# Editing a nanobody against a DUF1877 family protein

The target is a DUF1877 family protein from Actinomycetes.

Target sequence: MSLLVHTYVRGASGTRYFLDDPDDNLAGFEKSRTKLWGSQAARDLGARFFPQLAASDLYVEPEDARAFLAECDLLGDHLAELGEHSGYGADYVQARLANIREAAVRAVDVGGGVIVW

Starting nanobody, numbered sequentially along the chain: QVQLQESGGGLVQAGGSLRLSCAASGRIRFLPIYGWYRQAPGKEREFVATIINERRLNYADSVKGRFTISRDNAKNTVYLQMNSLKPEDTAVYYCAASNAIPPADYVLSESDYQYWGQGTQVTVSS

A model of the two together, with the target as the first chain:
Amino acid sequence: MSLLVHTYVRGASGTRYFLDDPDDNLAGFEKSRTKLWGSQAARDLGARFFPQLAASDLYVEPEDARAFLAECDLLGDHLAELGEHSGYGADYVQARLANIREAAVRAVDVGGGVIVW
Amino acid sequence: QVQLQESGGGLVQAGGSLRLSCAASGRIRFLPIYGWYRQAPGKEREFVATIINERRLNYADSVKGRFTISRDNAKNTVYLQMNSLKPEDTAVYYCAASNAIPPADYVLSESDYQYWGQGTQVTVSS
């Protein structure tokens, strides 16, 4: 079982509408919630959004999309540390983080948000 | 965009079981919401069950404890396991889906589903 990342837009009723997924929108193994995204290493780097995955699905609102994108870039500067700590390796973290970052860029572009689940 | 195809309907005696399947195909690999609706002759279509992701399930009171909705994301398929069937369960059963997630306190209505299957007949004899 793997996590997925989606970009969404909000409708008038507060409903989230998914945009079409890219061909690759994997966001890591299910255990990535605790071993990677919600790890002590990610928390020590100052991540505020990603660690929510340890306890719940991550819902990034449109007003937070830029801050979330910045957090993607923050984690992207520490791929070796995150790869070693998680046991998944830097290449794995890079690939999954890139998918999440692409969704965040798309969210900023359309005025939408991001869901990881 | 997305096509839904139901299967598994048929004739069964009261007290019996059936499992309906709904296969999804198309451009969107994952749809967040699936539901089952049914329509008996001369009646309005009514809600049976919804599943949002694999975690949030809801059932009509008339089917709680007897019916189970589930999904297999690898097969892009949704199921409705129907146990302890009654003649009152006789209806055409429709699979429905949406690319939307309403707020947690929002009650889904029939109009929130954008994709519908053709339906499969379930007949429960006494």
């Amino acid at each position: 079982m793997s996590l997925l990342v989606h970009t969404y837009v909000r409708g008038a009723s507060g409903t989230r509408y998914f945009l079409d997924d890219p061909d690759d929108n994997l966001a890591g193994f299910e255990k990535s919630r605790t071993k990677l995204w919600g790890s002590q290493a990610a928390r020590d780097l100052g991540a505020r959004f990603f660690p929510q995955l340890a306890a719940s699905d991550l819902y990034v609102e449109p007003e937070d999309a830029r801050a979330f994108l910045a957090e993607c870039d923050l984690l992207g500067d520490h791929l070796a540390e995150l790869g070693e700590h998680s046991g998944y390796g830097a290449d794995y973290v890079q690939a999954r983080l890139a998918n999440i970052r692409e969704a965040a860029v798309r969210a900023v572009d359309v005025g939408g948000g991001v869901i990881v689940w | 965009q997305v096509q839904l195809q139901e299967s598994g309907g048929g004739l069964v005696q009261a007290g019996g079981s059936l499992r309906l399947s709904c296969a999804a195909s198309g451009r969107i690999r994952f749809l967040p919401i699936y539901g089952w609706y049914r329509q008996a002759p001369g009646k309005e279509r009514e809600f049976v069950a919804t599943i949002i992701n694999e975690r949030r399930l809801n059932y009509a009171d008339s089917v709680k404890g007897r019916f189970t909705i589930s999904r297999d994301n690898a097969k892009n398929t949704v199921y409705l396991q129907m146990n302890s069937l009654k003649p009152e369960d006789t209806a055409v059963y429709y699979c429905a889906a949406s690319n939307a997630i309403p707020p947690a306190d929002y009650v889904l209505s029939e109009s929130d589903y954008q994709y519908w299957g053709q339906g499969t007949q379930v007949t429960v004899s006494s």

All structures and binding outcomes here are computed predictions, not measurements.

## 1. N53L

Binder N53, in CDR2, rests against target W117. How does a hydrophobic leucine fare there?

Prediction: N53L is predicted to be deleterious, so the starting design remains the template, the best design so far on which each mutant is built. Leucine often suits an aromatic neighbour, but this mutant cannot be placed reliably on the target, leaving no new contacts to explain the result.

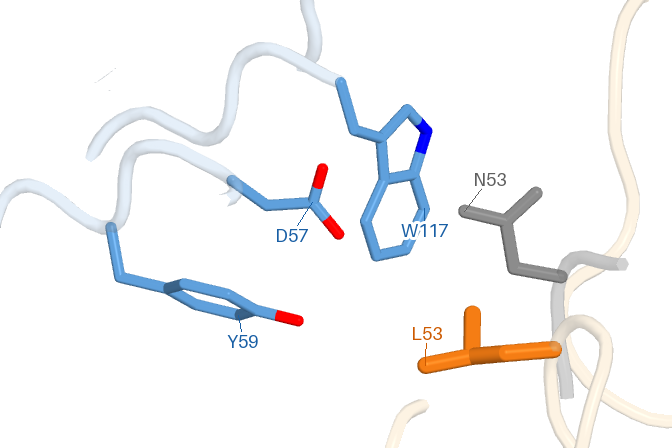
N53L beside target D57, Y59 and W117, with the old side chain gray, the new one orange and target residues blue. Here and below, any dashes link polar atoms that lie close in one sampled model; the text counts only contacts that most of the models share.

## 2. D112E

Binder D112, in CDR3, has no consistent contact with the target. Does lengthening it by one methylene matter?

Prediction: With D112E, predicted affinity rises sharply, and this mutant becomes the template. The glutamate just grazes target T15 and Y17, while binder I52 gains packing against target W117. So light a touch hardly explains the size of the gain, which may instead reflect better seating of the loops.

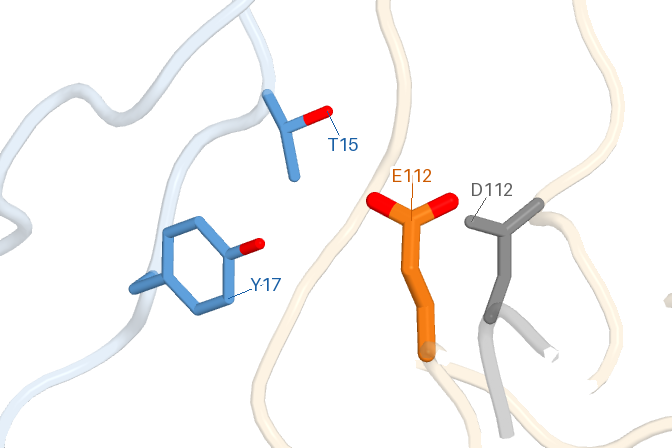
D112E with target T15 and Y17.

## 3. I101V

Binder I101, in CDR3, shares a backbone hydrogen bond with target R16 and lies against target F18 and W117. What follows from removing one carbon?

Prediction: I101V is expected to enhance affinity and is carried forward. Valine keeps the hydrogen bond and both aromatic contacts, and binder R29 now meets target D23. Both side chains are hydrophobic and β-branched, well suited to pairing with a strand, but the smaller may fit more easily.

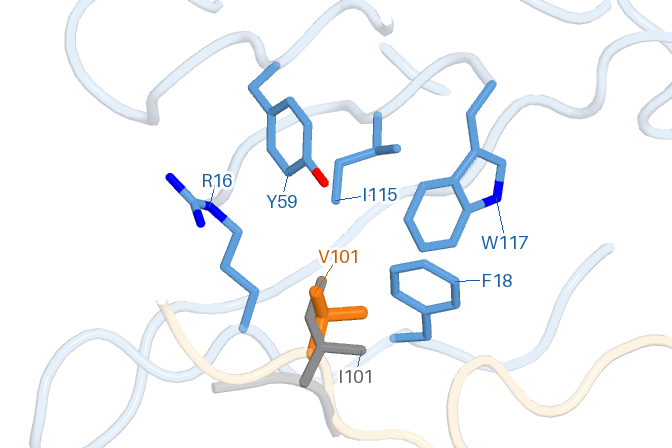
I101V among target R16, F18, Y59, I115 and W117.

## 4. P32N

Binder P32, in CDR1, also sits against target F18 and W117. What happens when it becomes asparagine?

Prediction: P32N is predicted to be highly damaging, and the template stands. No dependable binding arrangement emerges. Proline restrains the backbone and offers a nonpolar ring to the aromatic pair, and a flexible, polar replacement plausibly gives up both advantages.

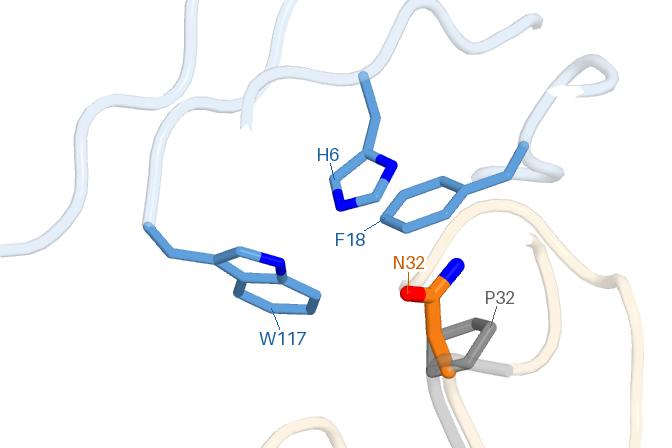
P32N laid onto the template's pose, with target H6, F18 and W117.

## 5. F30S+N99R

Binder F30 contacts target L4, H6, F18 and W117, and binder N99 hydrogen-bonds to the backbone of target F18. What is the joint effect of serine at 30 and arginine at 99?

Prediction: F30S+N99R is predicted to be beneficial, and both edits join the template. Binder S30 trades the aromatic packing for a backbone hydrogen bond to target D21. Binder R99 keeps the bonds to target F18 and adds a salt bridge with target D20.

The nanobody also repositions. Its R27 lies against target D20 and bonds backbone to backbone with target D21, and its I28 meets target F18. Binder R29 and P103 lose their packing against target D23 and G14, respectively. The new contacts around this acidic loop may outweigh the losses, but neither edit can be credited alone.

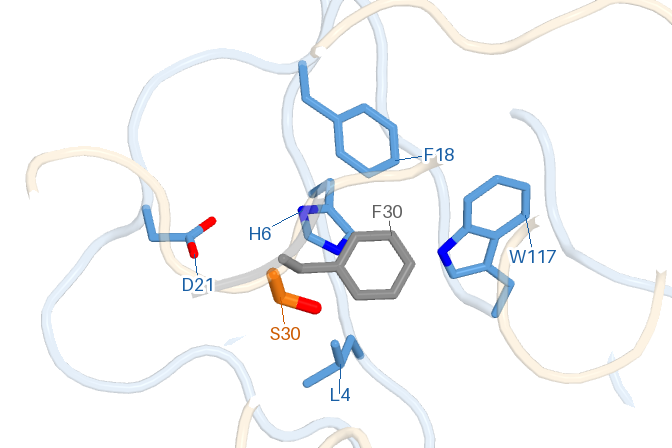
F30S with target L4, H6, F18, D21 and W117.

## 6. V101Y

Binder V101 now nestles among target R16, F18, I115 and W117. How does tyrosine compare?

Prediction: V101Y is expected to reduce affinity greatly, so valine stays. Tyrosine retains these contacts and adds packing and a hydrogen bond with target Y59. In CDR1, however, binder R27 loses its backbone bond to target D21, and binder I28 leaves target F18 and D21. Accommodating the large ring may cost more elsewhere than it gains locally.

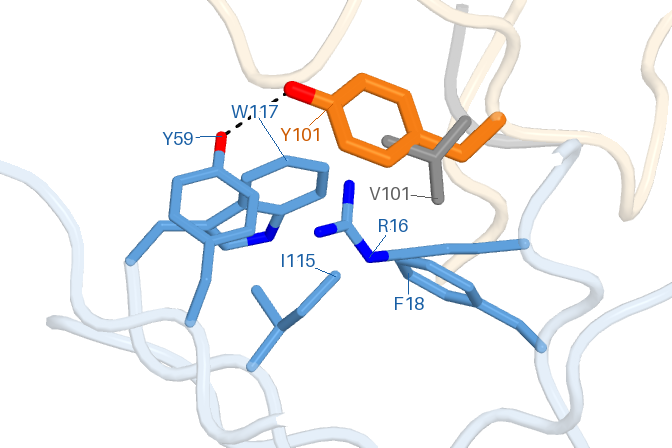
V101Y among target R16, F18, Y59, I115 and W117.

## 7. N53V

Binder N53 still touches target W117. What does a compact, nonpolar valine do there?

Prediction: Predicted affinity falls steeply with N53V, and the edit is dropped. Valine still meets target W117, but binder I28 and S30 lose contacts with target D21, and binder R29 loses its hydrogen bond to the backbone of target P22. The local packing does not explain these distant losses.

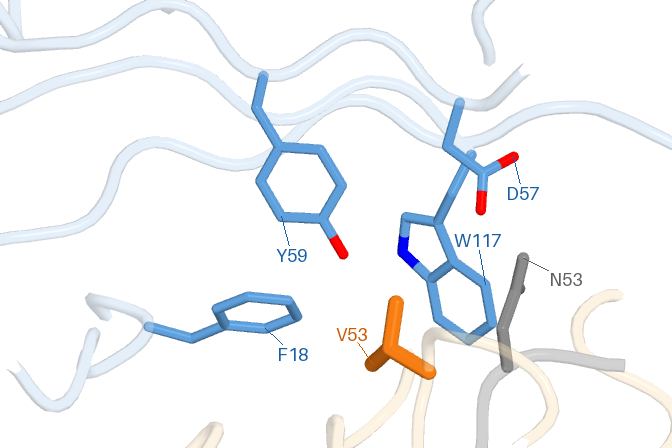
N53V near target F18, D57, Y59 and W117.

## 8. P32E+I52V

Binder P32 and I52 both lean on target W117. What if the first becomes glutamate and the second valine?

Prediction: P32E+I52V is predicted to destabilize the complex severely, and neither edit is kept. The mutant's placement is too uncertain to assign contacts. A charge facing target F18 and W117 could be costly, as could a shorter side chain at binder position 52, but the two effects cannot be separated.

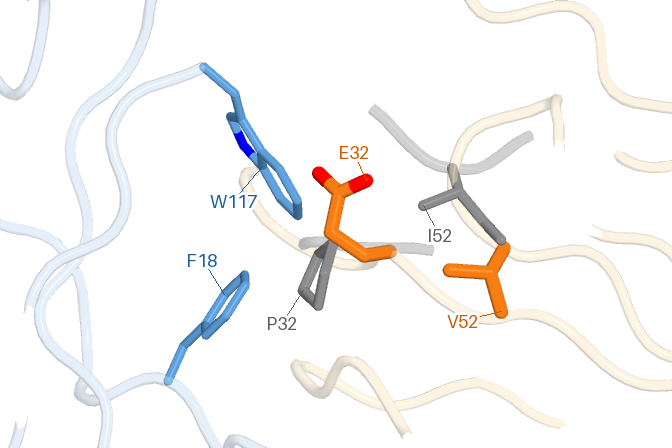
P32E+I52V with target F18 and W117.

## 9. P32L

Leucine keeps binder position 32 nonpolar. How does it compare with proline?

Prediction: P32L is predicted to be strongly deleterious, and the template keeps proline. The fit against target F18 and W117 gives way to an unreliable placement. Since polar asparagine and nonpolar leucine fare alike, proline's compact shape or backbone restraint probably matters more than hydrophobicity alone.

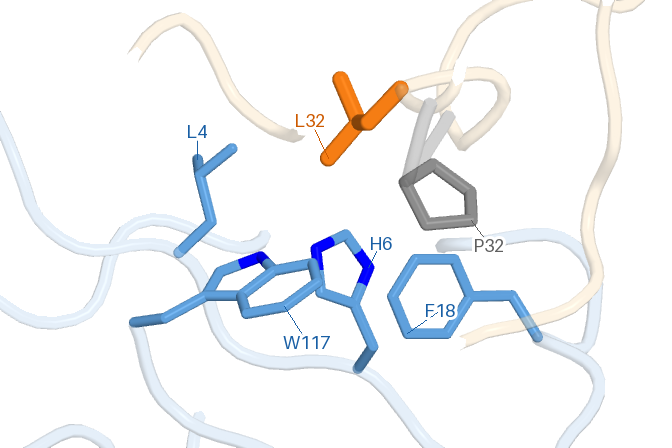
P32L with target L4, H6, F18 and W117.

## 10. R27Y

Binder R27 lies along target D20 and shares a backbone hydrogen bond with target D21. What does tyrosine change?

Prediction: With R27Y, predicted affinity falls far below that of the template, which is retained. Tyrosine still touches target D20, but the backbone bond disappears, as do the bonds from binder R29 and S30 to target P22 and D21. A flexible, positive side chain may suit this acidic loop better than a neutral ring.

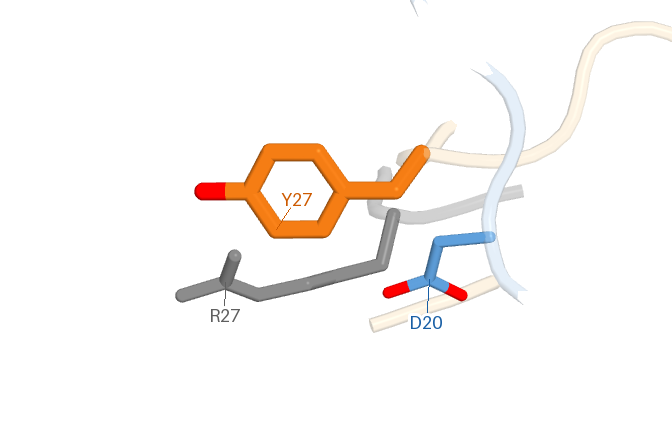
R27Y beside target D20.

## 11. S30M

Binder position 30 began as a hydrophobic residue and now holds serine. What is the effect of methionine?

Prediction: S30M is predicted to be very damaging, so serine remains. Methionine finds no lasting partner, and the backbone hydrogen bond to target D21 is lost. The nanobody moves, gaining contacts that include a salt bridge from its R29 to target D23. Meanwhile, its R27 loses the bond to target D21 and its I28 leaves target F18 and D21. Bulky phenylalanine was accommodated in the earlier arrangement, so a preference for serine may be specific to the template's present one.

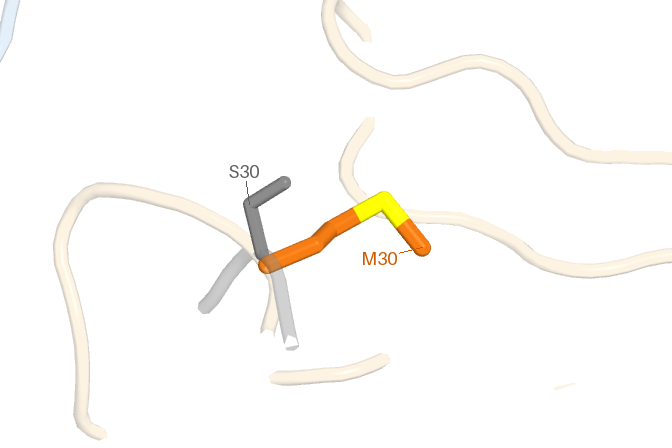
S30M with the old binder laid onto the new pose and no target residue near enough to draw.

## 12. N53R

Arginine offers binder position 53 a longer reach and more hydrogen-bond donors. How does the mutant fare?

Prediction: N53R is expected to reduce affinity substantially and is set aside. Arginine preserves the packing against target W117 and adds hydrogen bonds to the backbones of target S2 and W117. Yet the nanobody shifts, losing the bond from its R27 to target D21 and the packing of its I28 against target F18 and D21. As with V101Y, local gains seem to come at CDR1's expense.

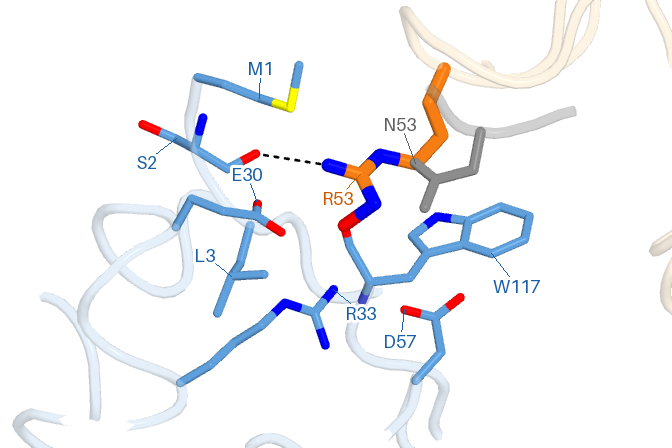
N53R with target M1, S2, L3, E30, R33, D57 and W117.

## 13. R56M

Binder R56, in CDR2, only brushes target Y59. Does replacing it with methionine matter?

Prediction: R56M is predicted to destabilize the complex greatly, leaving the template unchanged. Methionine makes no persistent target contact. Binder I28 moves from target F18 and D21 to D20, and binder R27 loses its backbone bond to target D21. The faint original contact does not account for so large an effect, though losing a positive charge against an acidic target might contribute.

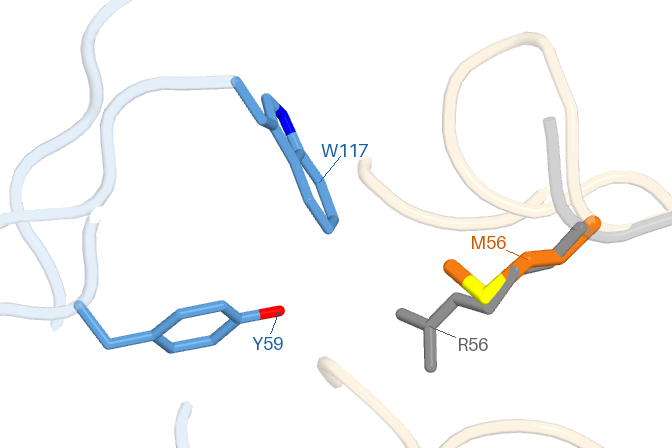
R56M near target Y59 and W117.

## 14. R55G+R99N

Binder R55 forms a salt bridge with target E30 but lies near the positive target R33. What happens if it becomes glycine while binder R99 reverts to asparagine?

Prediction: R55G+R99N is predicted to be severely deleterious, so both arginines stay. Glycine removes the possible repulsion along with the salt bridge. Binder N99 keeps the bonds to the backbone of target F18 but cannot form the salt bridge with target D20. Binder I28 and N73 also lose contacts. Losing two charge pairs is a plausible cause, though each edit's share is unknown.

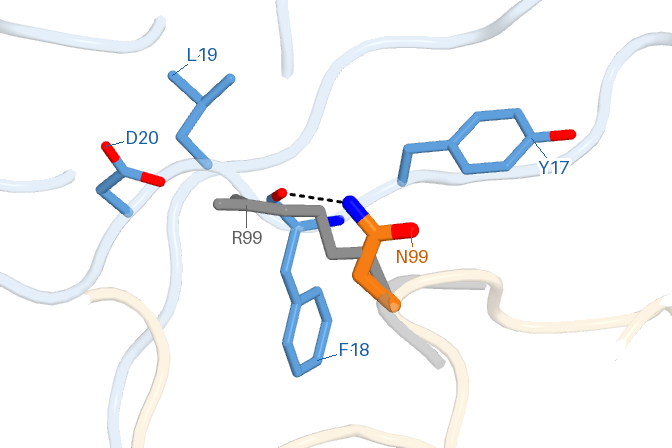
R99N with target Y17, F18, L19 and D20.

## 15. N53L

The template has changed since leucine was first placed at binder position 53. What does the edit do in this setting?

Prediction: N53L makes predicted affinity fall sharply and is not adopted. Leucine rests against target W117 as asparagine does, but the nanobody shifts, and its R29 and S30 lose their bonds to target P22 and D21. Leucine, valine and arginine all reach the tryptophan, which suggests that asparagine's advantage lies in how it lets the loops sit.

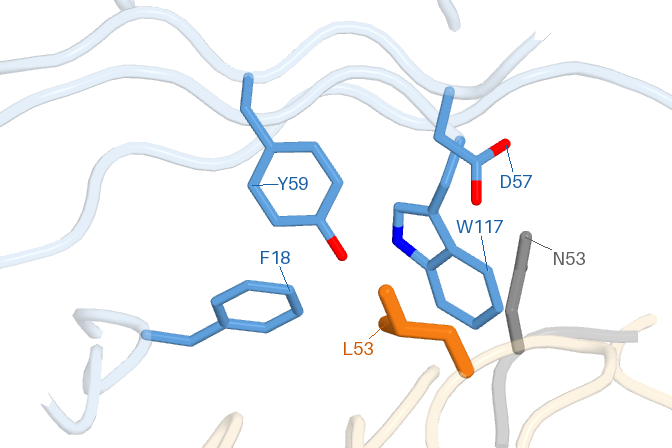
N53L near target F18, D57, Y59 and W117.

## What this target wants from a binder

The best design is the template from mutant 5, carrying F30S+N99R+I101V+D112E. Its predicted affinity is far above that of the starting nanobody, and its interface is modelled with confidence.

Final sequence: QVQLQESGGGLVQAGGSLRLSCAASGRIRSLPIYGWYRQAPGKEREFVATIINERRLNYADSVKGRFTISRDNAKNTVYLQMNSLKPEDTAVYYCAASRAVPPADYVLSESEYQYWGQGTQVTVSS

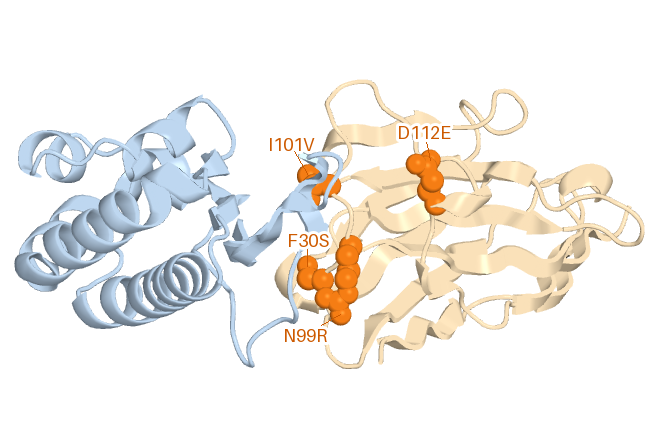
The final complex, with the target pale blue, the binder pale orange and side chains that differ from the start as orange spheres.

The predictions favor compact side chains around target F18 and W117. On the binder, these are proline at 32, a small polar asparagine at 53 and valine at 101, supported by isoleucines at 28 and 52. Binder positions 99 and 101 also pair their backbones with the target strand at F18 and R16.

Around that core, the predictions favor binder arginines at 99 and 55, forming salt bridges with target D20 and E30, although these were changed only in paired edits. Binder R27 and a small serine at 30 suit an arrangement in which CDR1 follows the target's D20–P22 loop. Binder E112 and R56 are also preferred, despite making little direct contact.

The edits to avoid are those that replace binder P32 or N53, put a large ring at 101 or methionine at 30, or remove these arginines. Every rejected mutant with a reliable placement loses some CDR1 contact with target D21, so the predictions favor preserving that hold over adding a bond elsewhere.